Mutations in an antibody Fv modelled against a DUF3813 protein

The target was a small DUF3813 domain-containing protein from Bacillaceae, and the sequence used may represent only one domain. The site lay mainly along its N-terminal helix and the following loop, a surface mixing charged, polar and aliphatic side chains.

Target sequence: MANPLFQQARETVAIAEKAQAGQVDLCPIEAMNVAKNALSSAFANSTTAEKEQLHDLQDRLDQLQ

Starting Fv: VH: QVQLQQPGTELVNPGASLKMSCKTSGYSFTFGTMHWVKQTPGQGLEWIGAIYPLLGITSYSQKFKGKATLTTDTSSSTAYMQLSSLTSEDSAVYYCARTDEDGEDYWGQGTSVTVSS VL: QIVLTQSPSSLAVSVGEKVTLSCKSSQSLFNKIRNKNSLAWYQQKSGRSPKLLLHWASTRASGVPDRFTGSGSGTDFTLTISSVKAEDLAVYYCQQKNKVPFTFGGGTKLEIK

Modelled complex:
């Protein structure tokens, strides 16, 4: 079951990492909040296998705090 | 199969603007990053900027701010670059290149732009 | 901006020889979050678009032969071609993706004797 919300979570976490590094024109706090929202949505609509990968994405996001 | 299609050649007058296309297929357009790269006849490669279609945000090399404008049309899965106020220094090959979330790149064949003097 | 210096600017080798190409960065390319170096290597044959060979310094792109390997970290990186083939005639570029603008090196032209 392909999950576009999982893909959104992957992309927004990557964008948050880039914002923290000054690589995109987006405030790091805004980028963080976008990623948090995307992860929450993805967790709600994910398979068991996807949940493991979502935990890895959550860990990456937490490292930016 | 990921494909990025660009027009092959453009001959334009100095002072004009040119909007070139990069039509994509074989992947979900909203994900990944679209980069644009300039190559001069001496084979130097210069990164122009990138657009992130998911959030609609851009990043530009300072050198190309005011010269290049990056946009997308999600409904047609097409990225665009507009070059303004063309001079002979803008004569080059311009590539679009997509980088996916795993770091793989896919490049168009390039658009050769000649600004007539 | 980060400057990438490639050496040599050109070289000619025989089929079957080992080739080592250098890319030196003015700043570290190490990404602490990803624990990897943000350096890519490209091959460009005449009249063609660049083709990704390696990303994250040493990760081979899909479909790239295993004779192409990348190594190095921080500021010093190498691309090694273990046994050159005639089809490897190209210009090789490095690119850093650590800090905007994502700059390229000047290239190394590889010729086959």
């Amino acid at each position: 079951m392909a999950n576009p919300l999982f893909q959104q979570a992957r992309e927004t976490v990557a964008i948050a990492e880039k914002a923290q590094a000054g690589q995109v024109d987006l405030c790091p706090i805004e980028a963080m909040n976008v990623a948090k929202n995307a992860l929450s949505s993805a967790f709600a609509n994910s398979t068991t296998a996807e949940k493991e990968q979502l935990h890895d994405l959550q860990d990456r996001l937490d490292q930016l705090q | 199969q990921v494909q990025l299609q660009q027009p092959g050649t453009e001959l334009v007058n100095p002072g004009a603007s040119l909007k070139m296309s990069c039509k994509t297929s074989g992947y979900s357009f909203t994900f990944g990053t679209m980069h644009w790269v300039k190559q001069t006849p001496g084979q130097g490669l210069e990164w122009i900027g990138a657009i992130y279609p998911l959030l609609g945000i851009t990043s530009y090399s300072q050198k190309f701010k005011g010269k290049a404008t990056l946009t997308t049309d999600t409904s047609s899965s097409t990225a665009y670059m507009q070059l303004s106020s063309l001079t002979s220094e803008d004569s080059a090959v311009y590539y679009c290149a997509r980088t996916d979330e795993d770091g793989e790149d896919y490049w168009g064949q390039g658009t050769s732009v000649t600004v007539s003097s | 901006q980060i400057v990438l210096t490639q050496s040599p600017s050109s070289l000619a080798v025989s089929v079957g020889e080992k080739v080592t190409l250098s890319c030196k960065s003015s700043q570290s390319l190490f990404n602490k979050i990803r624990n990897k170096n943000s350096l890519a290597w490209y091959q460009q044959k005449s009249g063609r678009s660049p083709k990704l060979l390696l990303h994250w310094a040493s990760t081979r792109a899909s479909g790239v032969p295993d004779r192409f390997t990348g190594s190095g970290s921080g500021t010093d990186f190498t691309l090694t071609i273990s046994s050159v083939k005639a089809e490897d005639l190209a210009v090789y570029y490095c690119q850093q993706k650590n800090k905007v603008p994502f700059t390229f090196g000047g290239g190394t032209k590889l010729e086959i004797k």

All structures and binding outcomes were predicted by computer, and none was measured. Heavy- and light-chain residues carry the prefixes H: and L:, and target residues have none. Numbering is sequential along each chain and follows no antibody scheme. Each variant was made from, and compared with, the best design up to that point, called the parent.

After L:N98A, in CDR-L3, predicted affinity was about level with the parent's. The backbone of L:Asn98 had formed a hydrogen bond with Gln23 in the target loop, whereas alanine made no persistent contact and the Fv adopted a different pose. The asparagine appeared dispensable here, although the change of pose complicated the comparison. The starting design remained the parent.

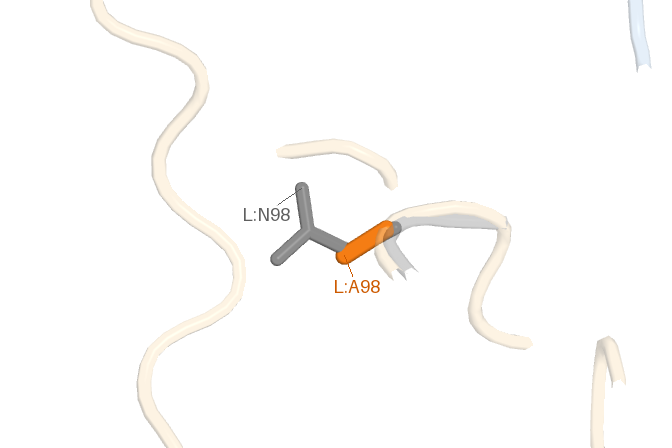
L:N98A with the parent superposed on the new pose and no target residue near enough to draw; close-ups show old side chains in gray, new ones in orange and target residues in blue. In every panel, a dashed line is a polar contact in that particular model; the description keeps to bonds found in a majority of the models.

Given H:Y52E, in CDR-H2, the Fv was predicted to bind far better. The tyrosine had rested against Ile15, Lys18 and Val24. Glutamate kept the Ile15 contact and formed a salt bridge with Lys18, a pairing that probably outweighed its proximity to the like-charged Glu11. New hydrogen bonds joined H:Thr33 to Lys18, L:Lys99 to the Ala21 backbone, and the backbones of L:Val100 and Gly22, while the salt bridge between H:Asp102 and Arg10 was lost. This variant became the parent.

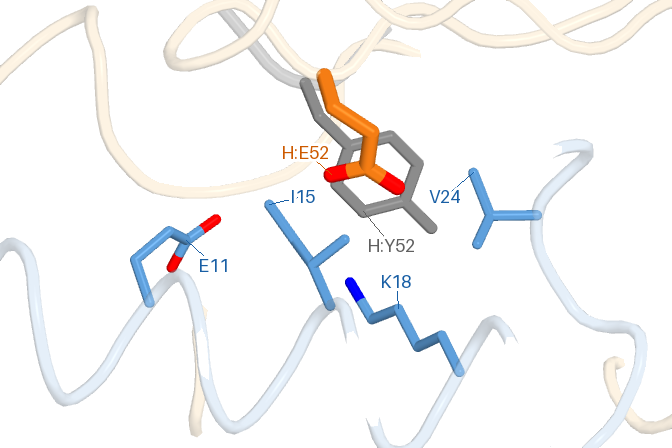
H:Y52E with target residues Glu11, Ile15, Lys18 and Val24.

For H:F31M/H:G32D, in CDR-H1, predicted affinity was greatly diminished. H:Phe31 had lain across Gln7, Gln8 and Glu11, but methionine only grazed Gln7 and Glu11. Aspartate lost the backbone hydrogen bond that H:Gly32 had made with Glu11. Contacts of H:Leu55 with Val34 and L:Ile33 with Ala21 also disappeared. Both the loss of a flat ring and the addition of an acid near Glu11 could have contributed. The pair was discarded.

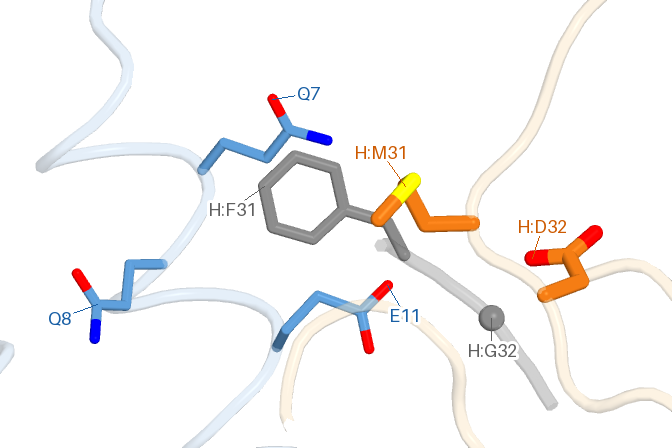
H:F31M/H:G32D with target residues Gln7, Gln8 and Glu11.

Under L:N98P, the modelled interface became much weaker. The parent's backbone at this position bonded to Gln23, but the proline variant could not be placed reliably on the target. Proline lacks an amide hydrogen and restricts backbone rotation. Since alanine had been tolerated in the starting design, distortion of CDR-L3 was a likelier cause than loss of the asparagine side chain. The parent was kept.

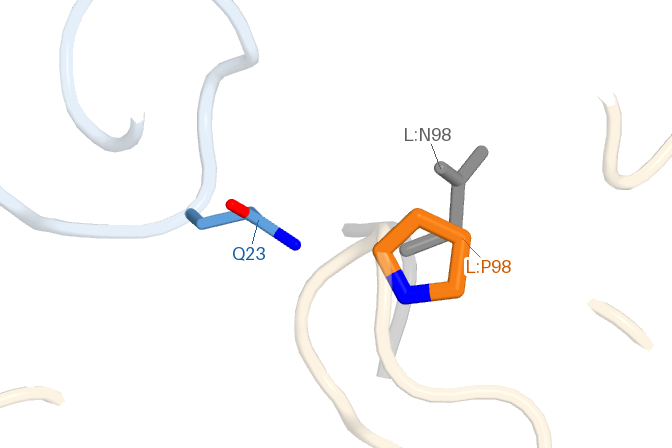
L:N98P with target residue Gln23.

After H:E52Y/H:L54G, both in CDR-H2, the Fv showed a loss in predicted affinity. The restored tyrosine touched Ile15 and Val24 but could not replace the salt bridge to Lys18. Glycine gave up the contacts of H:Leu54 with Gln8 and Glu11, and the pose changed. The cost of removing the leucine could not be separated from that of the reversion, and neither mutation was kept.

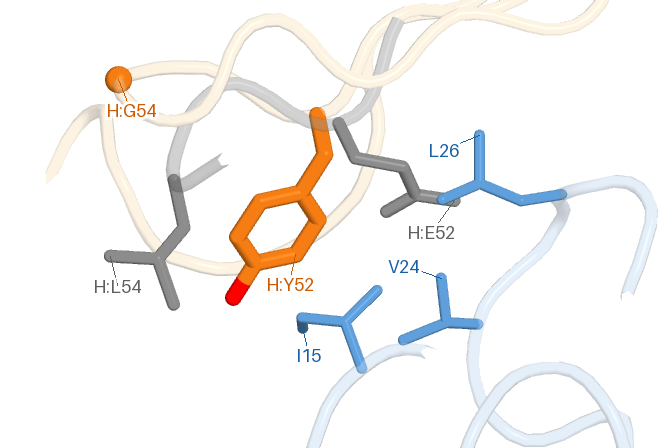
H:E52Y/H:L54G, with the parent superposed on the new pose, beside target residues Ile15, Val24 and Leu26.

Given H:E52D, the Fv was expected to bind far worse. Aspartate preserved the salt bridge with Lys18 and remained close to Glu11, but it no longer reached Ile15. Negative charge alone therefore seemed insufficient. The extra methylene of glutamate probably supplied nonpolar contact while letting the carboxylate meet Lys18 at a more suitable distance. Glutamate was retained.

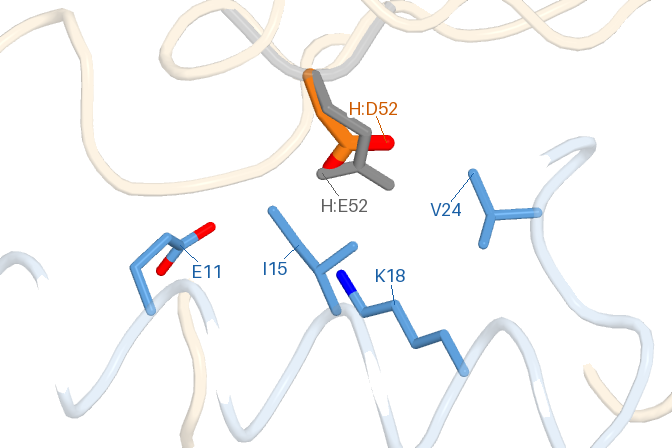
H:E52D with target residues Glu11, Ile15, Lys18 and Val24.

For H:E52Y/H:T99S, computed affinity fell sharply. Tyrosine again contacted Ile15 and Val24 without a salt bridge, and the hydrogen bonds from H:Thr33 to Lys18 and from L:Val100 to Gly22 were lost. Neither threonine nor serine at H:99, in CDR-H3, engaged the target consistently. The reversion undid interactions gained with H:Y52E and plausibly accounted for much of the decline, although an indirect effect of serine remained possible. The parent was unchanged.

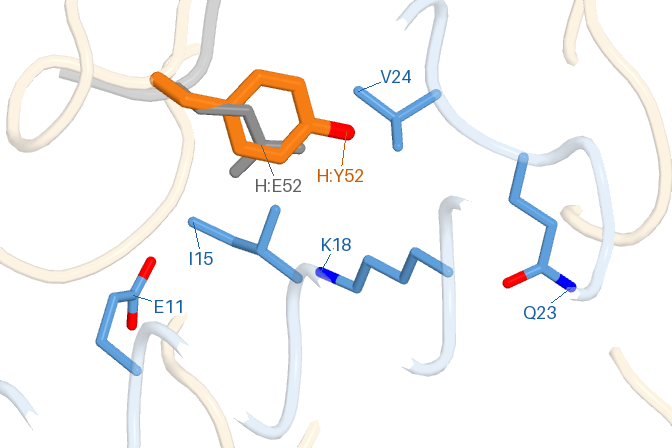
The H:E52Y mutation with target residues Glu11, Ile15, Lys18, Gln23 and Val24.

Under H:E52W, the predicted interface was much weaker, and no dependable binding mode emerged. Tryptophan removed the charge that had paired with Lys18 and introduced a large, rigid ring system where glutamate had fitted beside Ile15. Together with the tyrosine variants, this suggested that aromatic bulk was a poor substitute for the ion pair. The mutation was dropped.

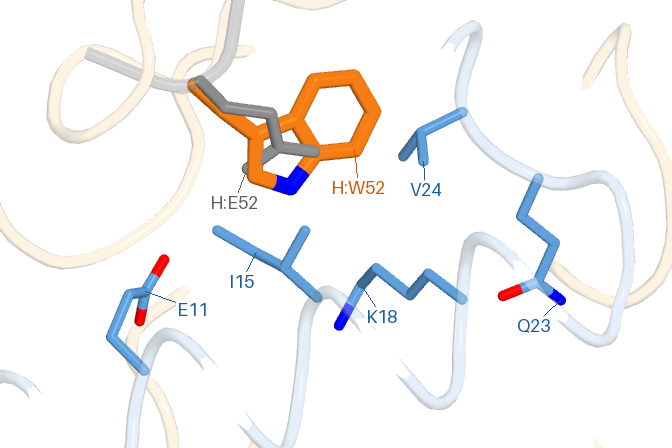
H:E52W with target residues Glu11, Ile15, Lys18, Gln23 and Val24.

After H:F31Y, predicted affinity roughly matched that of the parent. Tyrosine covered Gln7, Gln8 and Glu11 just as phenylalanine had. The shared ring apparently provided the useful contact with this polar stretch of helix, and the hydroxyl brought no evident benefit or penalty. Phenylalanine stayed in place.

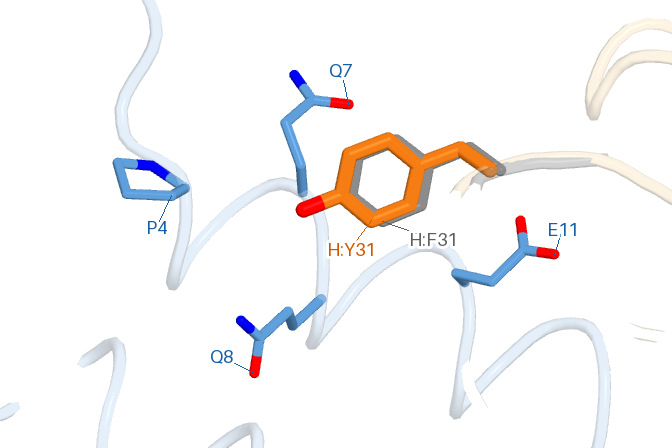
H:F31Y with target residues Pro4, Gln7, Gln8 and Glu11.

Given H:E52G, the Fv was predicted to bind much more weakly, and its position on the target became uncertain. Glycine offered neither a carboxylate for Lys18 nor a side chain to meet Ile15. It also removed the like-charge approach to Glu11, but any relief was apparently too small to compensate. The parent was kept.

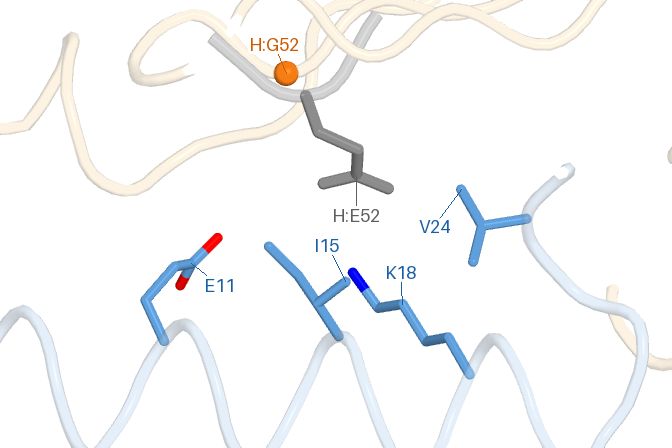
H:E52G, superposed on the parent's pose, with target residues Glu11, Ile15, Lys18 and Val24.

For H:G32S/L:K99I, expected affinity was far below the parent's. Serine lost the backbone hydrogen bond of H:Gly32 with Glu11. In CDR-L3, L:Lys99 had bonded to the backbone of Ala21, whereas isoleucine, with no side-chain donor, merely brushed Ala21 and Gly22. The bond between H:Thr33 and Lys18 also vanished. Polar anchors had thus gone at both the helix and its end, and either mutation could have been responsible for the decline. Neither was adopted.

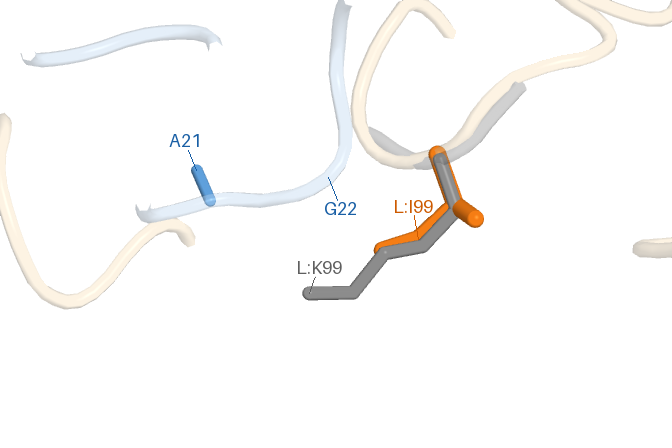
The L:K99I mutation with target residues Ala21 and Gly22.

Under H:S59A/H:E101Y, the computed interface weakened greatly, and the complex could not be modelled with confidence. In the parent, H:Ser59 of CDR-H2 lay against Asp25 and bonded to its backbone, while H:Glu101 of CDR-H3 made only marginal contact with Arg10. Alanine removed the hydrogen-bonding hydroxyl, and tyrosine added bulk beside the helix. Their effects were not separable, and the pair was discarded.

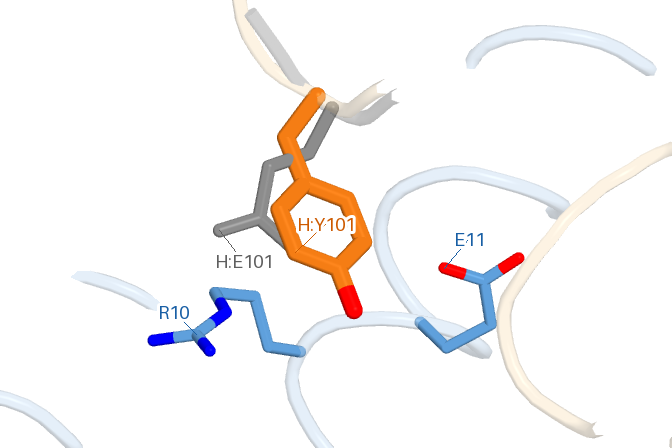
The H:E101Y mutation, superposed on the parent's pose, with target residues Arg10 and Glu11.

After H:G32I/H:S59N, the Fv showed a large loss in predicted affinity and had no well-defined placement. Both original residues were small and formed hydrogen bonds, H:Gly32 with Glu11 and H:Ser59 with the Asp25 backbone. Branched isoleucine may have crowded CDR-H1, and asparagine may have been too long to reproduce the serine's bond. The parent was retained.

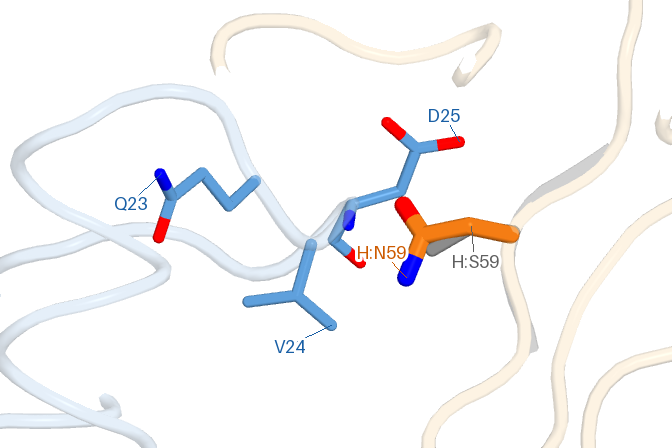
The H:S59N mutation, superposed on the parent's pose, with target residues Gln23, Val24 and Asp25.

Given H:E101F, the Fv was expected to bind worse. Phenylalanine lay against Arg10 and Glu11, where glutamate had only skimmed Arg10, so the contacts did not explain the decline. The ring may have fitted this part of the helix awkwardly despite touching more of it. The mutation was not carried forward.

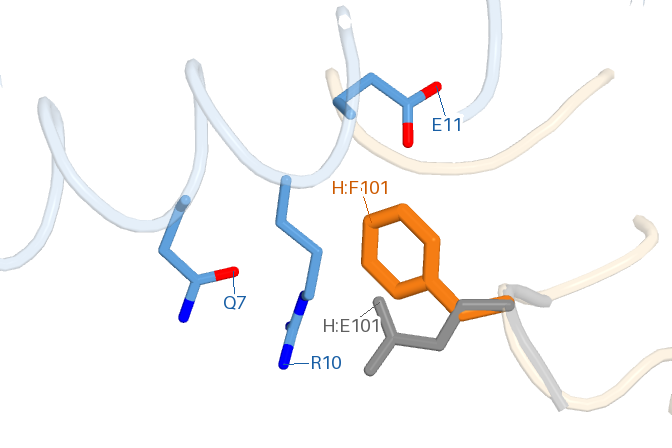
H:E101F with target residues Gln7, Arg10 and Glu11.

For H:L55D/L:N31G, predicted affinity was greatly reduced, and no trustworthy pose was obtained. H:Leu55 of CDR-H2 had covered Ile15 and Val34, a hydrophobic patch chemically ill suited to aspartate. L:Asn31 of CDR-L1 had made only slight contact with Ala21 and Gln23. Loss of the leucine was the more obvious explanation, but glycine could also have loosened the light-chain loop. Both mutations were dropped.

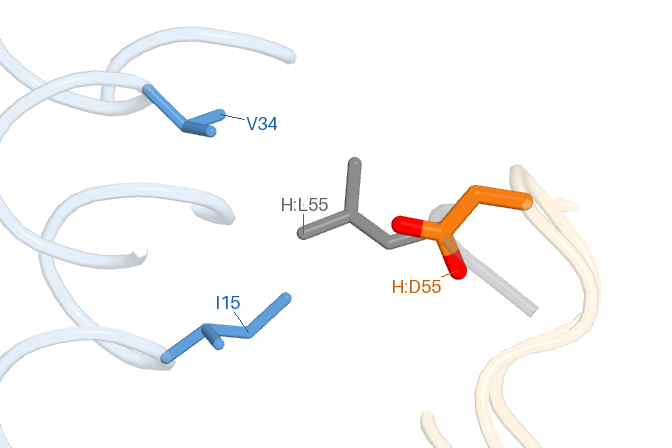
The H:L55D mutation, superposed on the parent's pose, with target residues Ile15 and Val34.

Under H:G32D alone, the modelled interface became weaker. The backbone hydrogen bond to Glu11 was lost, as were the contacts of H:Phe31 with Gln8 and H:Leu55 with Val34. Serine had also lost this bond in a double mutant, suggesting that a side chain here disturbed the loop's approach, perhaps compounded by repulsion from Glu11. The decline was smaller than with H:F31M/H:G32D, implying that methionine had added a cost in that pair. Glycine was kept.

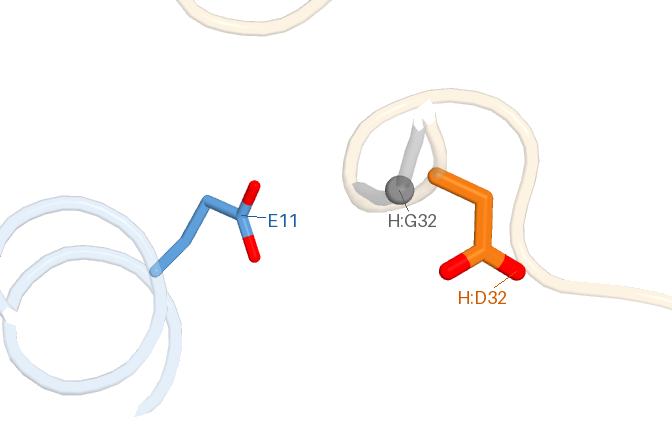
H:G32D with target residue Glu11.

After H:E101I/L:N98S, the Fv showed a gain in predicted affinity. Isoleucine settled against Arg10, Glu11 and Ala14, extending the marginal contact of glutamate, and serine preserved the backbone hydrogen bond to Gln23. H:Asp102 regained its salt bridge with Arg10, and H:Glu52 no longer lay close to Glu11, although contacts of H:Leu54 with Glu11 and L:Ile33 with Ala21 lapsed. A compact aliphatic group may have suited the surface around Ala14 better than phenylalanine's ring, but neither mutation was tested alone. This variant became the parent.

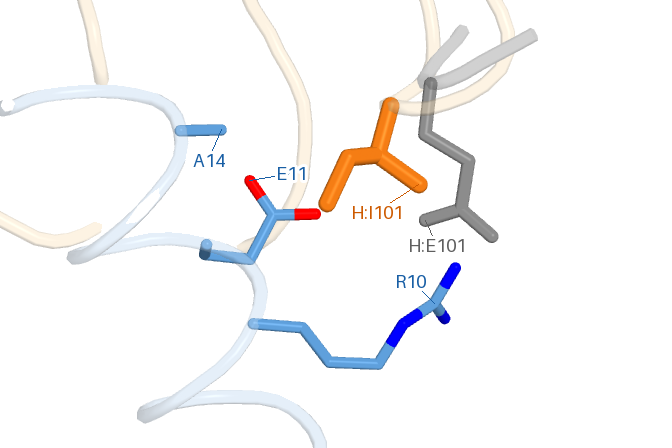
The H:E101I mutation with target residues Arg10, Glu11 and Ala14.

Given L:N31D, the Fv was predicted to bind better. Asparagine had only grazed Ala21 and Gln23, whereas aspartate formed a hydrogen bond with Gln23. Nearby in CDR-L1, L:Arg34 came to rest against Glu17, forming a salt bridge with it and a hydrogen bond with Gln23. The carboxylate was probably a better acceptor for the glutamine amide and may also have helped orient the arginine. The mutation was adopted.

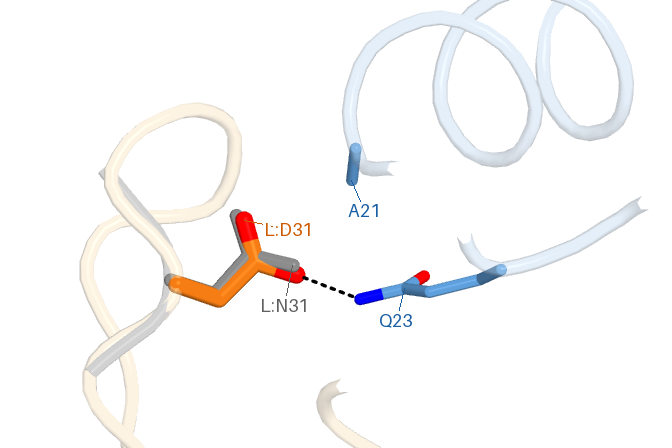
L:N31D with target residues Ala21 and Gln23.

The best design overall carried H:Y52E/H:E101I/L:N31D/L:N98S. It was predicted to bind far better than the starting Fv, through a confidently modelled interface.

Final Fv: VH: QVQLQQPGTELVNPGASLKMSCKTSGYSFTFGTMHWVKQTPGQGLEWIGAIEPLLGITSYSQKFKGKATLTTDTSSSTAYMQLSSLTSEDSAVYYCARTDIDGEDYWGQGTSVTVSS VL: QIVLTQSPSSLAVSVGEKVTLSCKSSQSLFDKIRNKNSLAWYQQKSGRSPKLLLHWASTRASGVPDRFTGSGSGTDFTLTISSVKAEDLAVYYCQQKSKVPFTFGGGTKLEIK

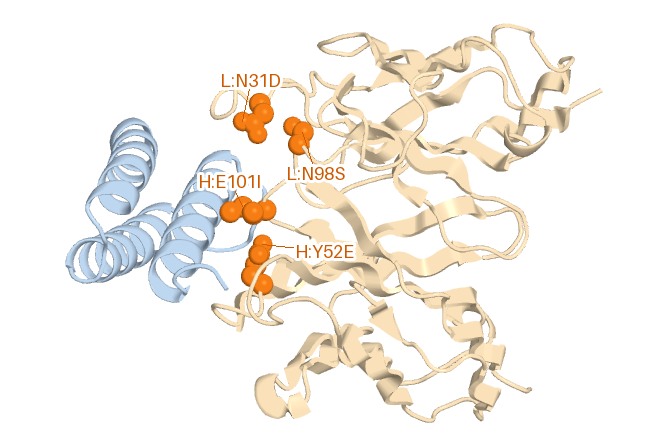
The final complex, with the target in pale blue, the Fv in pale orange and side chains that differ from the start as orange spheres.

Taken together, the predictions favored a binder that paired with the charges along the target helix. The best-supported preference was glutamate at H:52, opposite Lys18, which also bonded to H:Thr33. H:Asp102 met Arg10, and L:Arg34 met Glu17. Between these ion pairs, the favored design had an aromatic ring at H:31 over Gln7, Gln8 and Glu11, glycine at H:32, and isoleucine at H:101 beside Ala14. Aliphatic side chains covered the hydrophobic residues, with H:Leu55 on Ile15 and Val34, H:Ile57 on Leu26, and L:Ile33 reaching Ala21 and Leu64.

At the end of the helix and in the loop, the models favored hydrogen-bonding partners: aspartate at L:31 and the CDR-L3 backbone for Gln23, L:Lys99 for the Ala21 backbone, and H:Ser59 for the Asp25 backbone. The preferences at H:55, H:59 and L:99, and for isoleucine at H:101, were less certain because they rested on double mutants. The predictions argued against shortening H:Glu52 or making it aromatic, adding a side chain at H:32, placing an aromatic ring at H:101, introducing proline at L:98 and, more tentatively, putting charge against the Ile15 and Val34 patch.